Q: How does an antibody grip a site that mixes exposed hydrophobic side chains with polar groups, which give up water when covered? The target is a bacterial protein with a HicB-like antitoxin domain, and the binder is an antibody Fv.

Target: MKTINVEIWKSEKFYIAKCLEYSNCFTQGKTIEETIRNIKEVIYLILNIKKPKLNIILKDSLVEAL

Starting binder: VH: QVQLVQSGAEVKKPGASVKVSCKASGYTFTNYIDHWVRQAPGQGLEWMGYIPMYIDLTEYNQKFKDRVTMTRDTSTSTVYMELSSLRSEDTAVYYCARSDLLKGGLLYWGQGTLVTVSS VL: DVVMTQSPLSLPVTLGQPASISCRSSQSLQFSNGLNFLHWFQQRPGQSPRRLIYKASNRDSGVPDRFSGSGSGTDFTLKISRVEAEDVGVYYCSQDLQLPYTFGGGTKVEIK

The predicted pose of the binder on its target:
Amino acid sequence: MKTINVEIWKSEKFYIAKCLEYSNCFTQGKTIEETIRNIKEVIYLILNIKKPKLNIILKDSLVEAL
Amino acid sequence: QVQLVQSGAEVKKPGASVKVSCKASGYTFTNYIDHWVRQAPGQGLEWMGYIPMYIDLTEYNQKFKDRVTMTRDTSTSTVYMELSSLRSEDTAVYYCARSDLLKGGLLYWGQGTLVTVSS
Amino acid sequence: DVVMTQSPLSLPVTLGQPASISCRSSQSLQFSNGLNFLHWFQQRPGQSPRRLIYKASNRDSGVPDRFSGSGSGTDFTLKISRVEAEDVGVYYCSQDLQLPYTFGGGTKVEIK
Repeated sequence: MKTINVEIWKSEKFYIAKCLEYSNCFTQGKTIEETIRNIKEVIYLILNIKKPKLNIILKDSLVEAL
Repeated sequence: QVQLVQSGAEVKKPGASVKVSCKASGYTFTNYIDHWVRQAPGQGLEWMGYIPMYIDLTEYNQKFKDRVTMTRDTSTSTVYMELSSLRSEDTAVYYCARSDLLKGGLLYWGQGTLVTVSS
Repeated sequence: DVVMTQSPLSLPVTLGQPASISCRSSQSLQFSNGLNFLHWFQQRPGQSPRRLIYKASNRDSGVPDRFSGSGSGTDFTLKISRVEAEDVGVYYCSQDLQLPYTFGGGTKVEIK
């Protein structure tokens, strides 16, 4: 199974995660850890992949987030 | 079932802006995505962008990103699309549509809003 | 952008005869798990589009079984086994794997 690339950045109150390989694969969370757990659940529900191998890409906007 | 009801037809002059609304009724899911798709007279379908109701992740077709703004009002289950600096080639029917998160594609469609741009 | 190319543009068909519509994408629409993120829509005259087929081959609820979809990767087909008068309209393929979402140019089905 190919590695799925996930971008994570901070919006005002939440971290947002988006899969690069599928436009409808995204979620949010209060922490980076929660957000990663949430995107794994989304990948399972919409792509039927239980143990996805992820490459996490942290975006620069995390420094400017409030 | 979800029903999407759009605001009425608009006639605009070149250079103006238009704001079209799309209100969802029926039961709704917490994490859904609304899209805007337009169709010029006698032409095909063109995706303009999407906006999730509860996630700050708006995506625009690059073709429109300098002129389109999508917003939402979660208290009324309404999404809006505003297109600025209108030109005659922006004359089209503008549809809102809602993604099917599980099966993919655009499952629910509004009735469409005709925007006519004429000098 | 993923370019979606449909053929034919116009498809006049005799009632009761089959119709076949082709859709080709400039990039594979097949995800690494084997799913194809290609969908078919019908737009009857004066109406909003309606999804017929999702993920290449799955018929939506309420869609007559005379409609079927097939194909994978970059080549997809929508078939109507016996065209009825209510099937008049424009048919579009679309992909939602990558942004921007893109549609084929449409195939207008008419009764001749």

A: It needs nonpolar surface against the former and hydrogen-bond partners for the latter. All structures and binding outcomes here are computed, not measured. Numbering is sequential along each chain rather than by an antibody scheme, and each variant is compared with the parent sequence, the best design so far.

Q: Heavy-chain L57 rests against target W9, K18 and F26. Is L57K a gain, a loss or neutral?

A: A large predicted loss, with no reliable bound arrangement. Lysine probably brings an unwelcome positive charge beside target K18 and suits the aromatic rings less well.

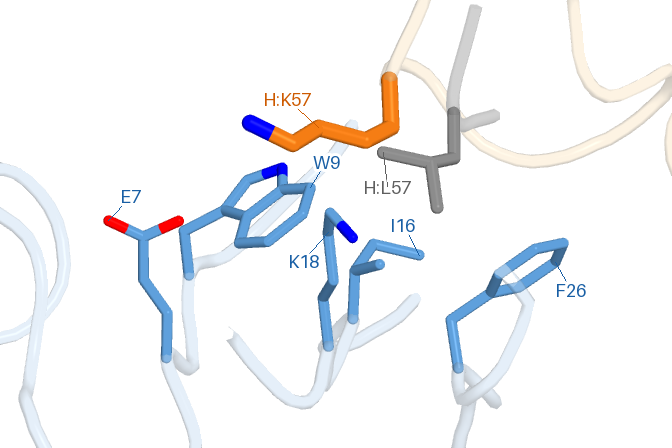
Heavy-chain L57K near target W9, K18 and F26, with the old side chain gray, the new one orange and target residues blue. These views use one predicted model apiece and draw its polar contacts as dashes; a bond that most other predictions lack is treated as absent in the text.

Q: Heavy-chain I55 lies on target I16, F26, T27 and Q28. How does I55Y affect binding strength?

A: Predicted strength decreases. Tyrosine keeps the other contacts but loses target I16, suggesting that a compact, branched side chain fits better.

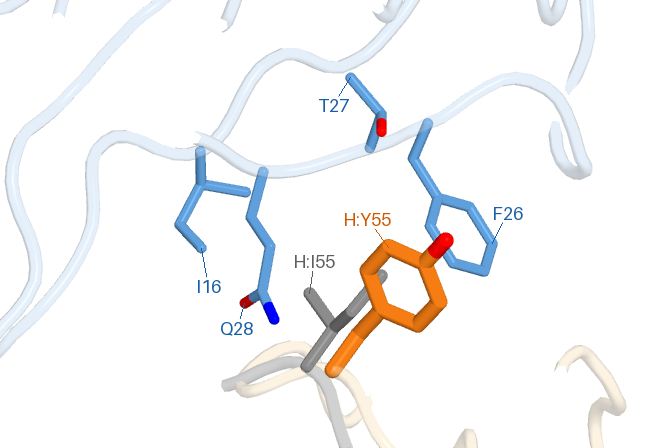
Heavy-chain I55Y with target I16, F26, T27 and Q28.

Q: Heavy-chain Y50 hydrogen-bonds to the backbone of target S23. Does Y50L loosen the hold?

A: No, the modelled hold is about the same. Leucine makes no lasting contact, so that bond seems dispensable. The parent sequence keeps tyrosine.

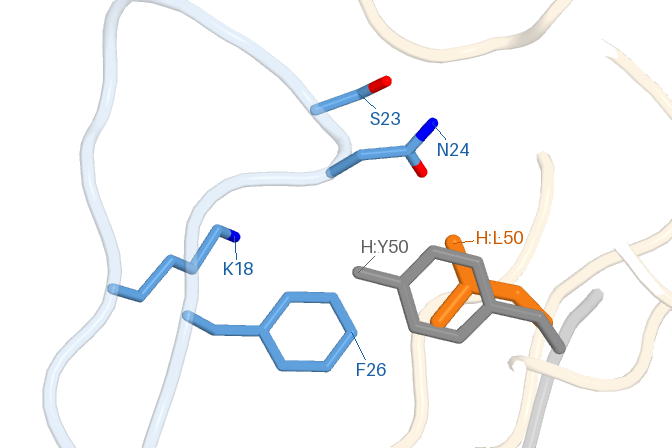
Heavy-chain Y50L near target S23, N24 and F26.

Q: Heavy-chain E59 forms a salt bridge with target K18, and light-chain L99 touches target S23. Does heavy-chain E59V/light-chain L99Y outperform the parent sequence?

A: No, it is predicted to do far worse, and its placement is uncertain. Valine cannot form the salt bridge and tyrosine may crowd target S23, but their effects cannot be separated.

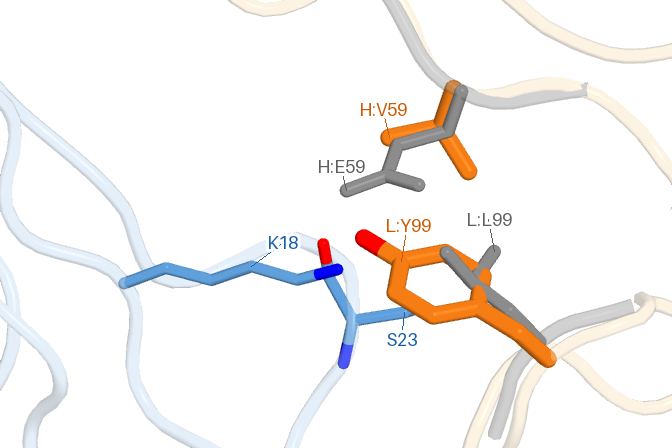
Heavy-chain E59V/light-chain L99Y laid onto the earlier pose, with target K18 and S23.

Q: Heavy-chain P52 sits on target F26. Light-chain L97 sits on target Y22, its backbone bonded to that of target S23. Does heavy-chain P52F/light-chain L97W impair binding?

A: Yes, predicted binding is severely impaired, and no trustworthy complex emerges. Either large ring could overfill a close-fitting spot.

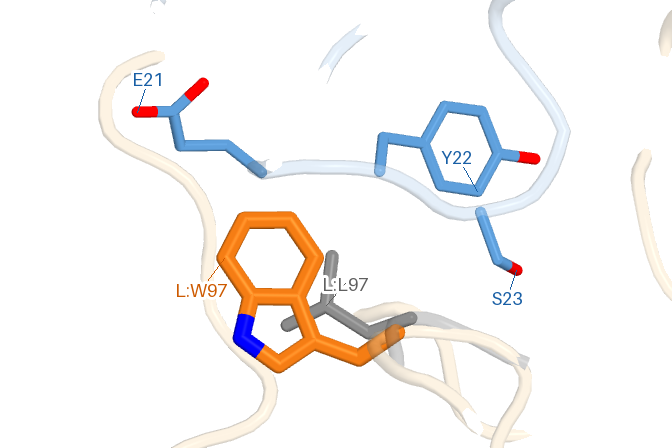
Light-chain L97W laid onto the earlier pose, with target E21, Y22 and S23.

Q: Heavy-chain S99 has no stable contact. Light-chain D96 hydrogen-bonds to target N24 and, through its backbone, to target S23. What does heavy-chain S99Q/light-chain D96N do to recognition?

A: Predicted recognition suffers. The glutamine touches and hydrogen-bonds to target N24, while the asparagine keeps only the backbone bond. The exchange of partners may be a poor one, though neither mutation is isolated.

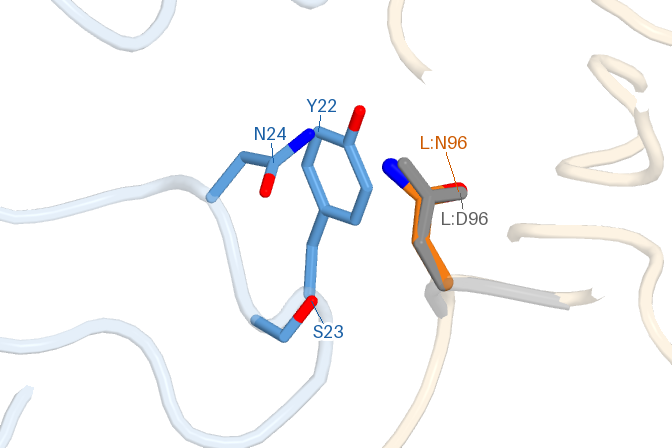
Light-chain D96N with target Y22, S23 and N24.

Q: Light-chain F37 contacts target Y22 and L47. How would you label F37M?

A: A predicted gain, and it joins the parent sequence. Methionine contacts only target Y22, but light-chain F31 now also reaches target I4 and Y22. A flexible side chain may let that neighbouring ring settle in.

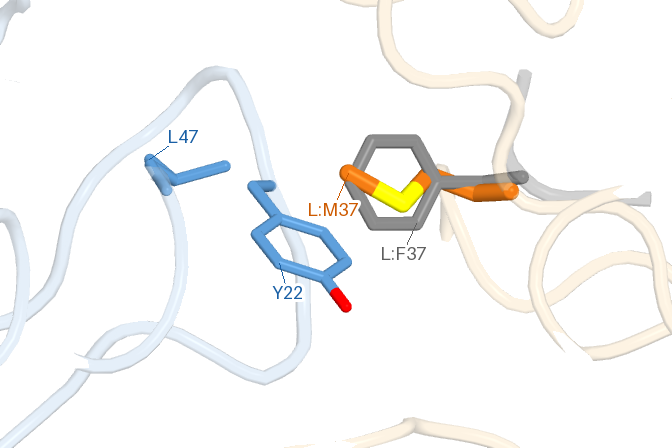
Light-chain F37M with target Y22 and L47.

Q: Heavy-chain I33 leans on target F26. What is the impact of I33T?

A: Computed binding strength increases, so the mutation is kept. Threonine only grazes target F26, and light-chain Y101 gains a hydrogen bond to target S23. Perhaps the smaller residue lets the surfaces seat better.

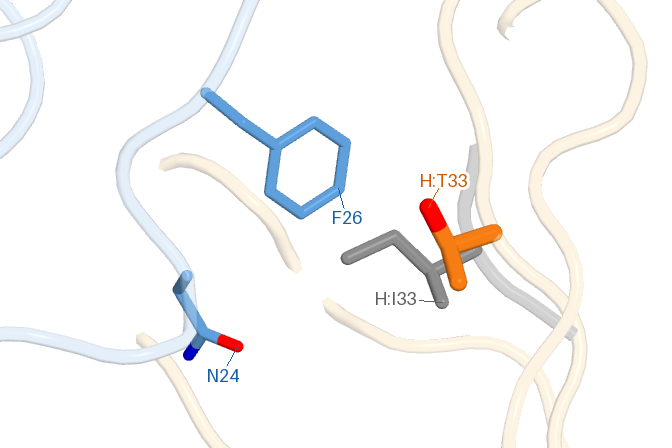
Heavy-chain I33T with target N24 and F26.

Q: Light-chain L97 still has its contacts with target Y22 and S23. Does L97D weaken the grip?

A: Yes, the predicted grip is reduced. The backbone bond survives, but both this residue and light-chain F31 lose target Y22, although heavy-chain L57 picks up target K18. Aspartate likely covers the ring poorly and may be repelled by target E21.

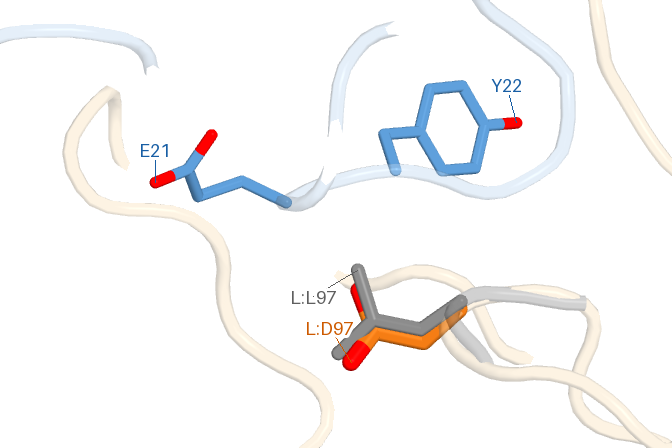
Light-chain L97D with target E21 and Y22.

Q: Light-chain D96 bonds to target S23 and N24. Does D96F beat the parent sequence?

A: No, it underperforms in the prediction. Phenylalanine merely brushes target Y22 and N24, and both bonds vanish. Light-chain Y101 also loses its bond to target S23, and light-chain L35 leaves target L47. A ring seems to disturb this polar cluster.

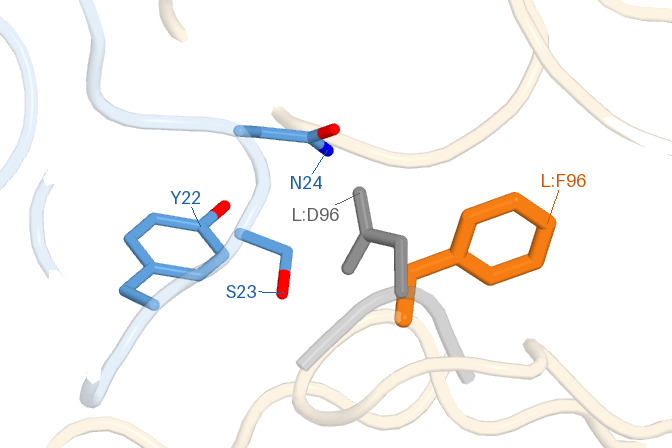
Light-chain D96F with target Y22, S23 and N24.

Q: Heavy-chain L101 just skims target N24 and I46, while light-chain Y101 hydrogen-bonds to target S23 and N24. Does heavy-chain L101F/light-chain Y101L impair binding?

A: No, it improves predicted binding, and both mutations carry forward. The phenylalanine lies against target V42, L45 and I46, and its backbone bonds to target N24. The leucine hardly reaches target S23, and light-chain D96 loses its bond to target N24. Covering the hydrophobic helix plausibly outweighs the lost bonds, but the credit belongs to the pair.

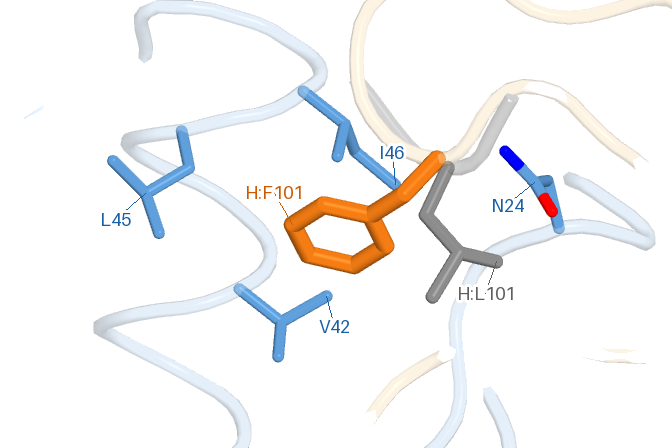
Heavy-chain L101F with target N24, V42, L45 and I46.

Q: Light-chain L101 has only that faint contact with target S23. How does L101A affect recognition?

A: Modelled recognition looks essentially the same, and leucine stays. Alanine makes no consistent contact, and target N24 trades its bond with heavy-chain F101 for one with light-chain D96. The leucine apparently contributes little.

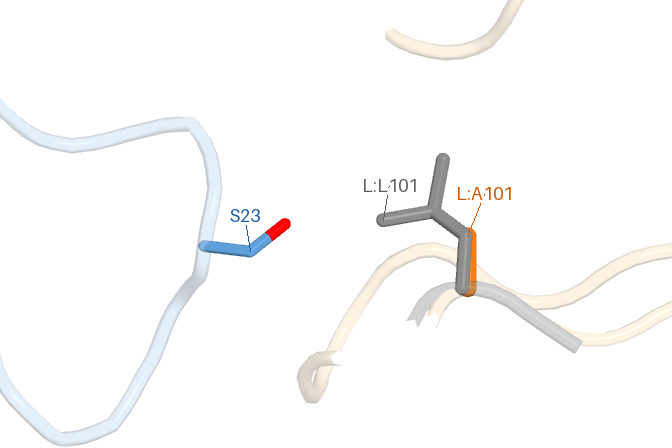
Light-chain L101A with target S23.

Q: Heavy-chain F101 covers the helix and bonds to target N24. Light-chain F31 contacts target I4, E21, Y22 and L47. Is heavy-chain F101L/light-chain F31Y a gain, a loss or neutral?

A: A predicted loss. The leucine scarcely meets target N24 and I46, and the tyrosine retains only target E21 and L47. Light-chain N33 and L35 also lose packing against target I49 and L47, respectively. Thinner hydrophobic coverage is the likely cause, and either mutation could contribute.

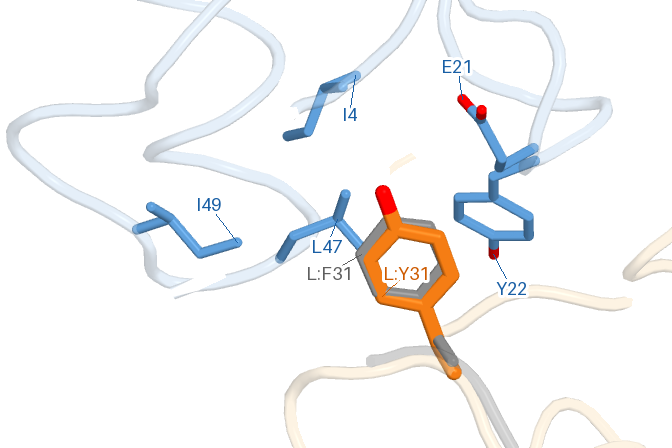
Light-chain F31Y with target I4, E21, Y22, L47 and I49.

Q: Heavy-chain N31 has no regular target partner. What does N31F do to binding strength?

A: Predicted strength is about unchanged, so the parent sequence stands. The ring finds no partner either, presumably lying too far out.

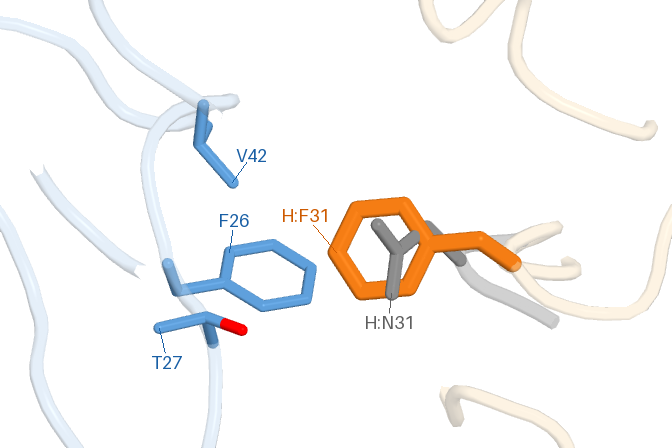
Heavy-chain N31F with target F26, T27 and V42.

Q: Heavy-chain D100 is in marginal contact with target N24. Does D100P reduce the hold?

A: Yes, the computed hold weakens. Proline has no lasting contact, but so small a change hardly explains the result. It might constrain the loop carrying heavy-chain F101.

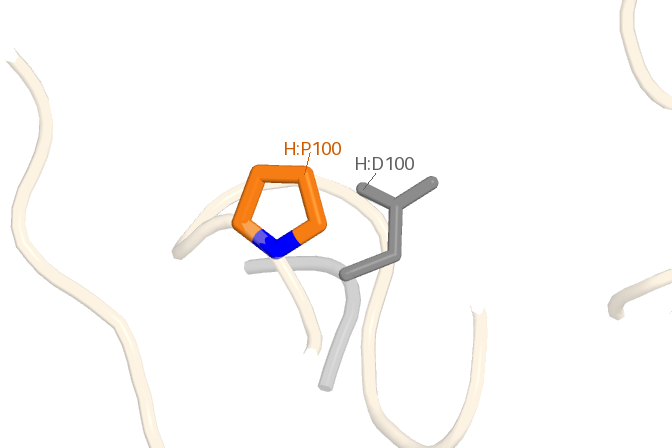
Heavy-chain D100P, with the old binder laid onto the new pose and no target residue close enough to draw.

Q: Heavy-chain T33 grazes target F26, and the backbone of light-chain D96 bonds to target S23. Does heavy-chain T33S/light-chain D96Y outperform the parent sequence?

A: No, it is predicted to underperform. Both contacts persist, the tyrosine adds target Y22, and heavy-chain N31 and E59 gain contacts with target F26 and K18, respectively. Heavy-chain L102 loses target L45, however. The contacts give no clear explanation, though a ring at light-chain 96 also fared poorly alone.

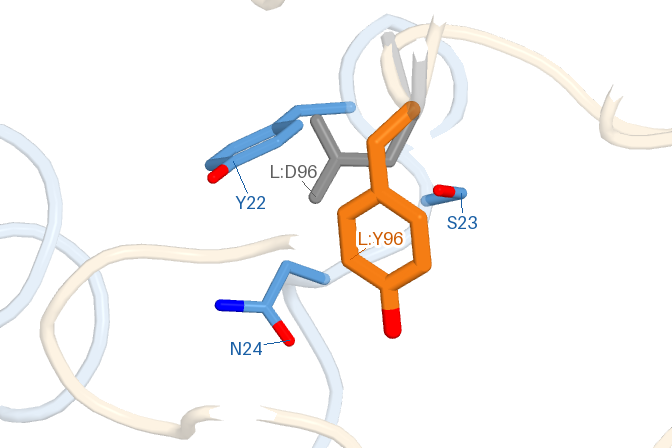
Light-chain D96Y with target Y22, S23 and N24.

Q: Which design is best overall?

A: The one with heavy-chain I33T/L101F and light-chain F37M/Y101L. Its modelled interface is confident, and it is predicted to bind far better than the start.

Final binder: VH: QVQLVQSGAEVKKPGASVKVSCKASGYTFTNYTDHWVRQAPGQGLEWMGYIPMYIDLTEYNQKFKDRVTMTRDTSTSTVYMELSSLRSEDTAVYYCARSDFLKGGLLYWGQGTLVTVSS VL: DVVMTQSPLSLPVTLGQPASISCRSSQSLQFSNGLNMLHWFQQRPGQSPRRLIYKASNRDSGVPDRFSGSGSGTDFTLKISRVEAEDVGVYYCSQDLQLPLTFGGGTKVEIK

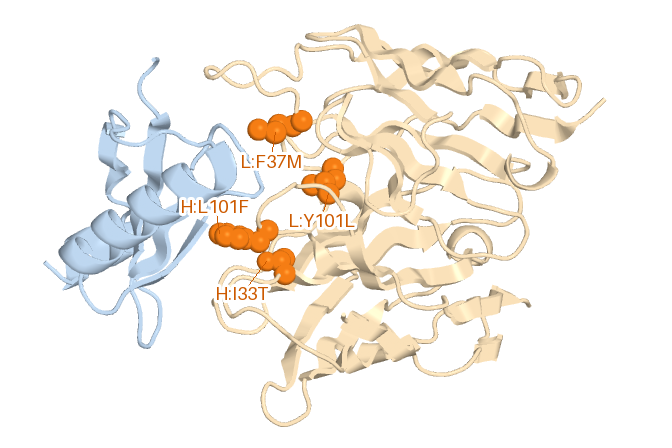
The final complex, with the target pale blue, the binder pale orange and the changed side chains as orange spheres.

Q: What does this target want from a binder?

A: The predictions favor hydrophobic cover around a polar centre. On the target's strands, that means aliphatic heavy-chain I55 and L57 over target I16, W9 and F26, with acidic heavy-chain E59 facing target K18. Heavy-chain F101 covers the helix, while light-chain F31, flexible M37 and L97 gather around target Y22. The phenylalanines and the glutamate are supported only by paired mutations.

At the centre, the predictions favor aspartate at light-chain 96, backbone bonds to target S23 and N24, and threonine over isoleucine at heavy-chain 33. They disfavor lysine at heavy-chain 57, aspartate at light-chain 97, proline at heavy-chain 100, and aromatic rings at heavy-chain 55 or light-chain 96.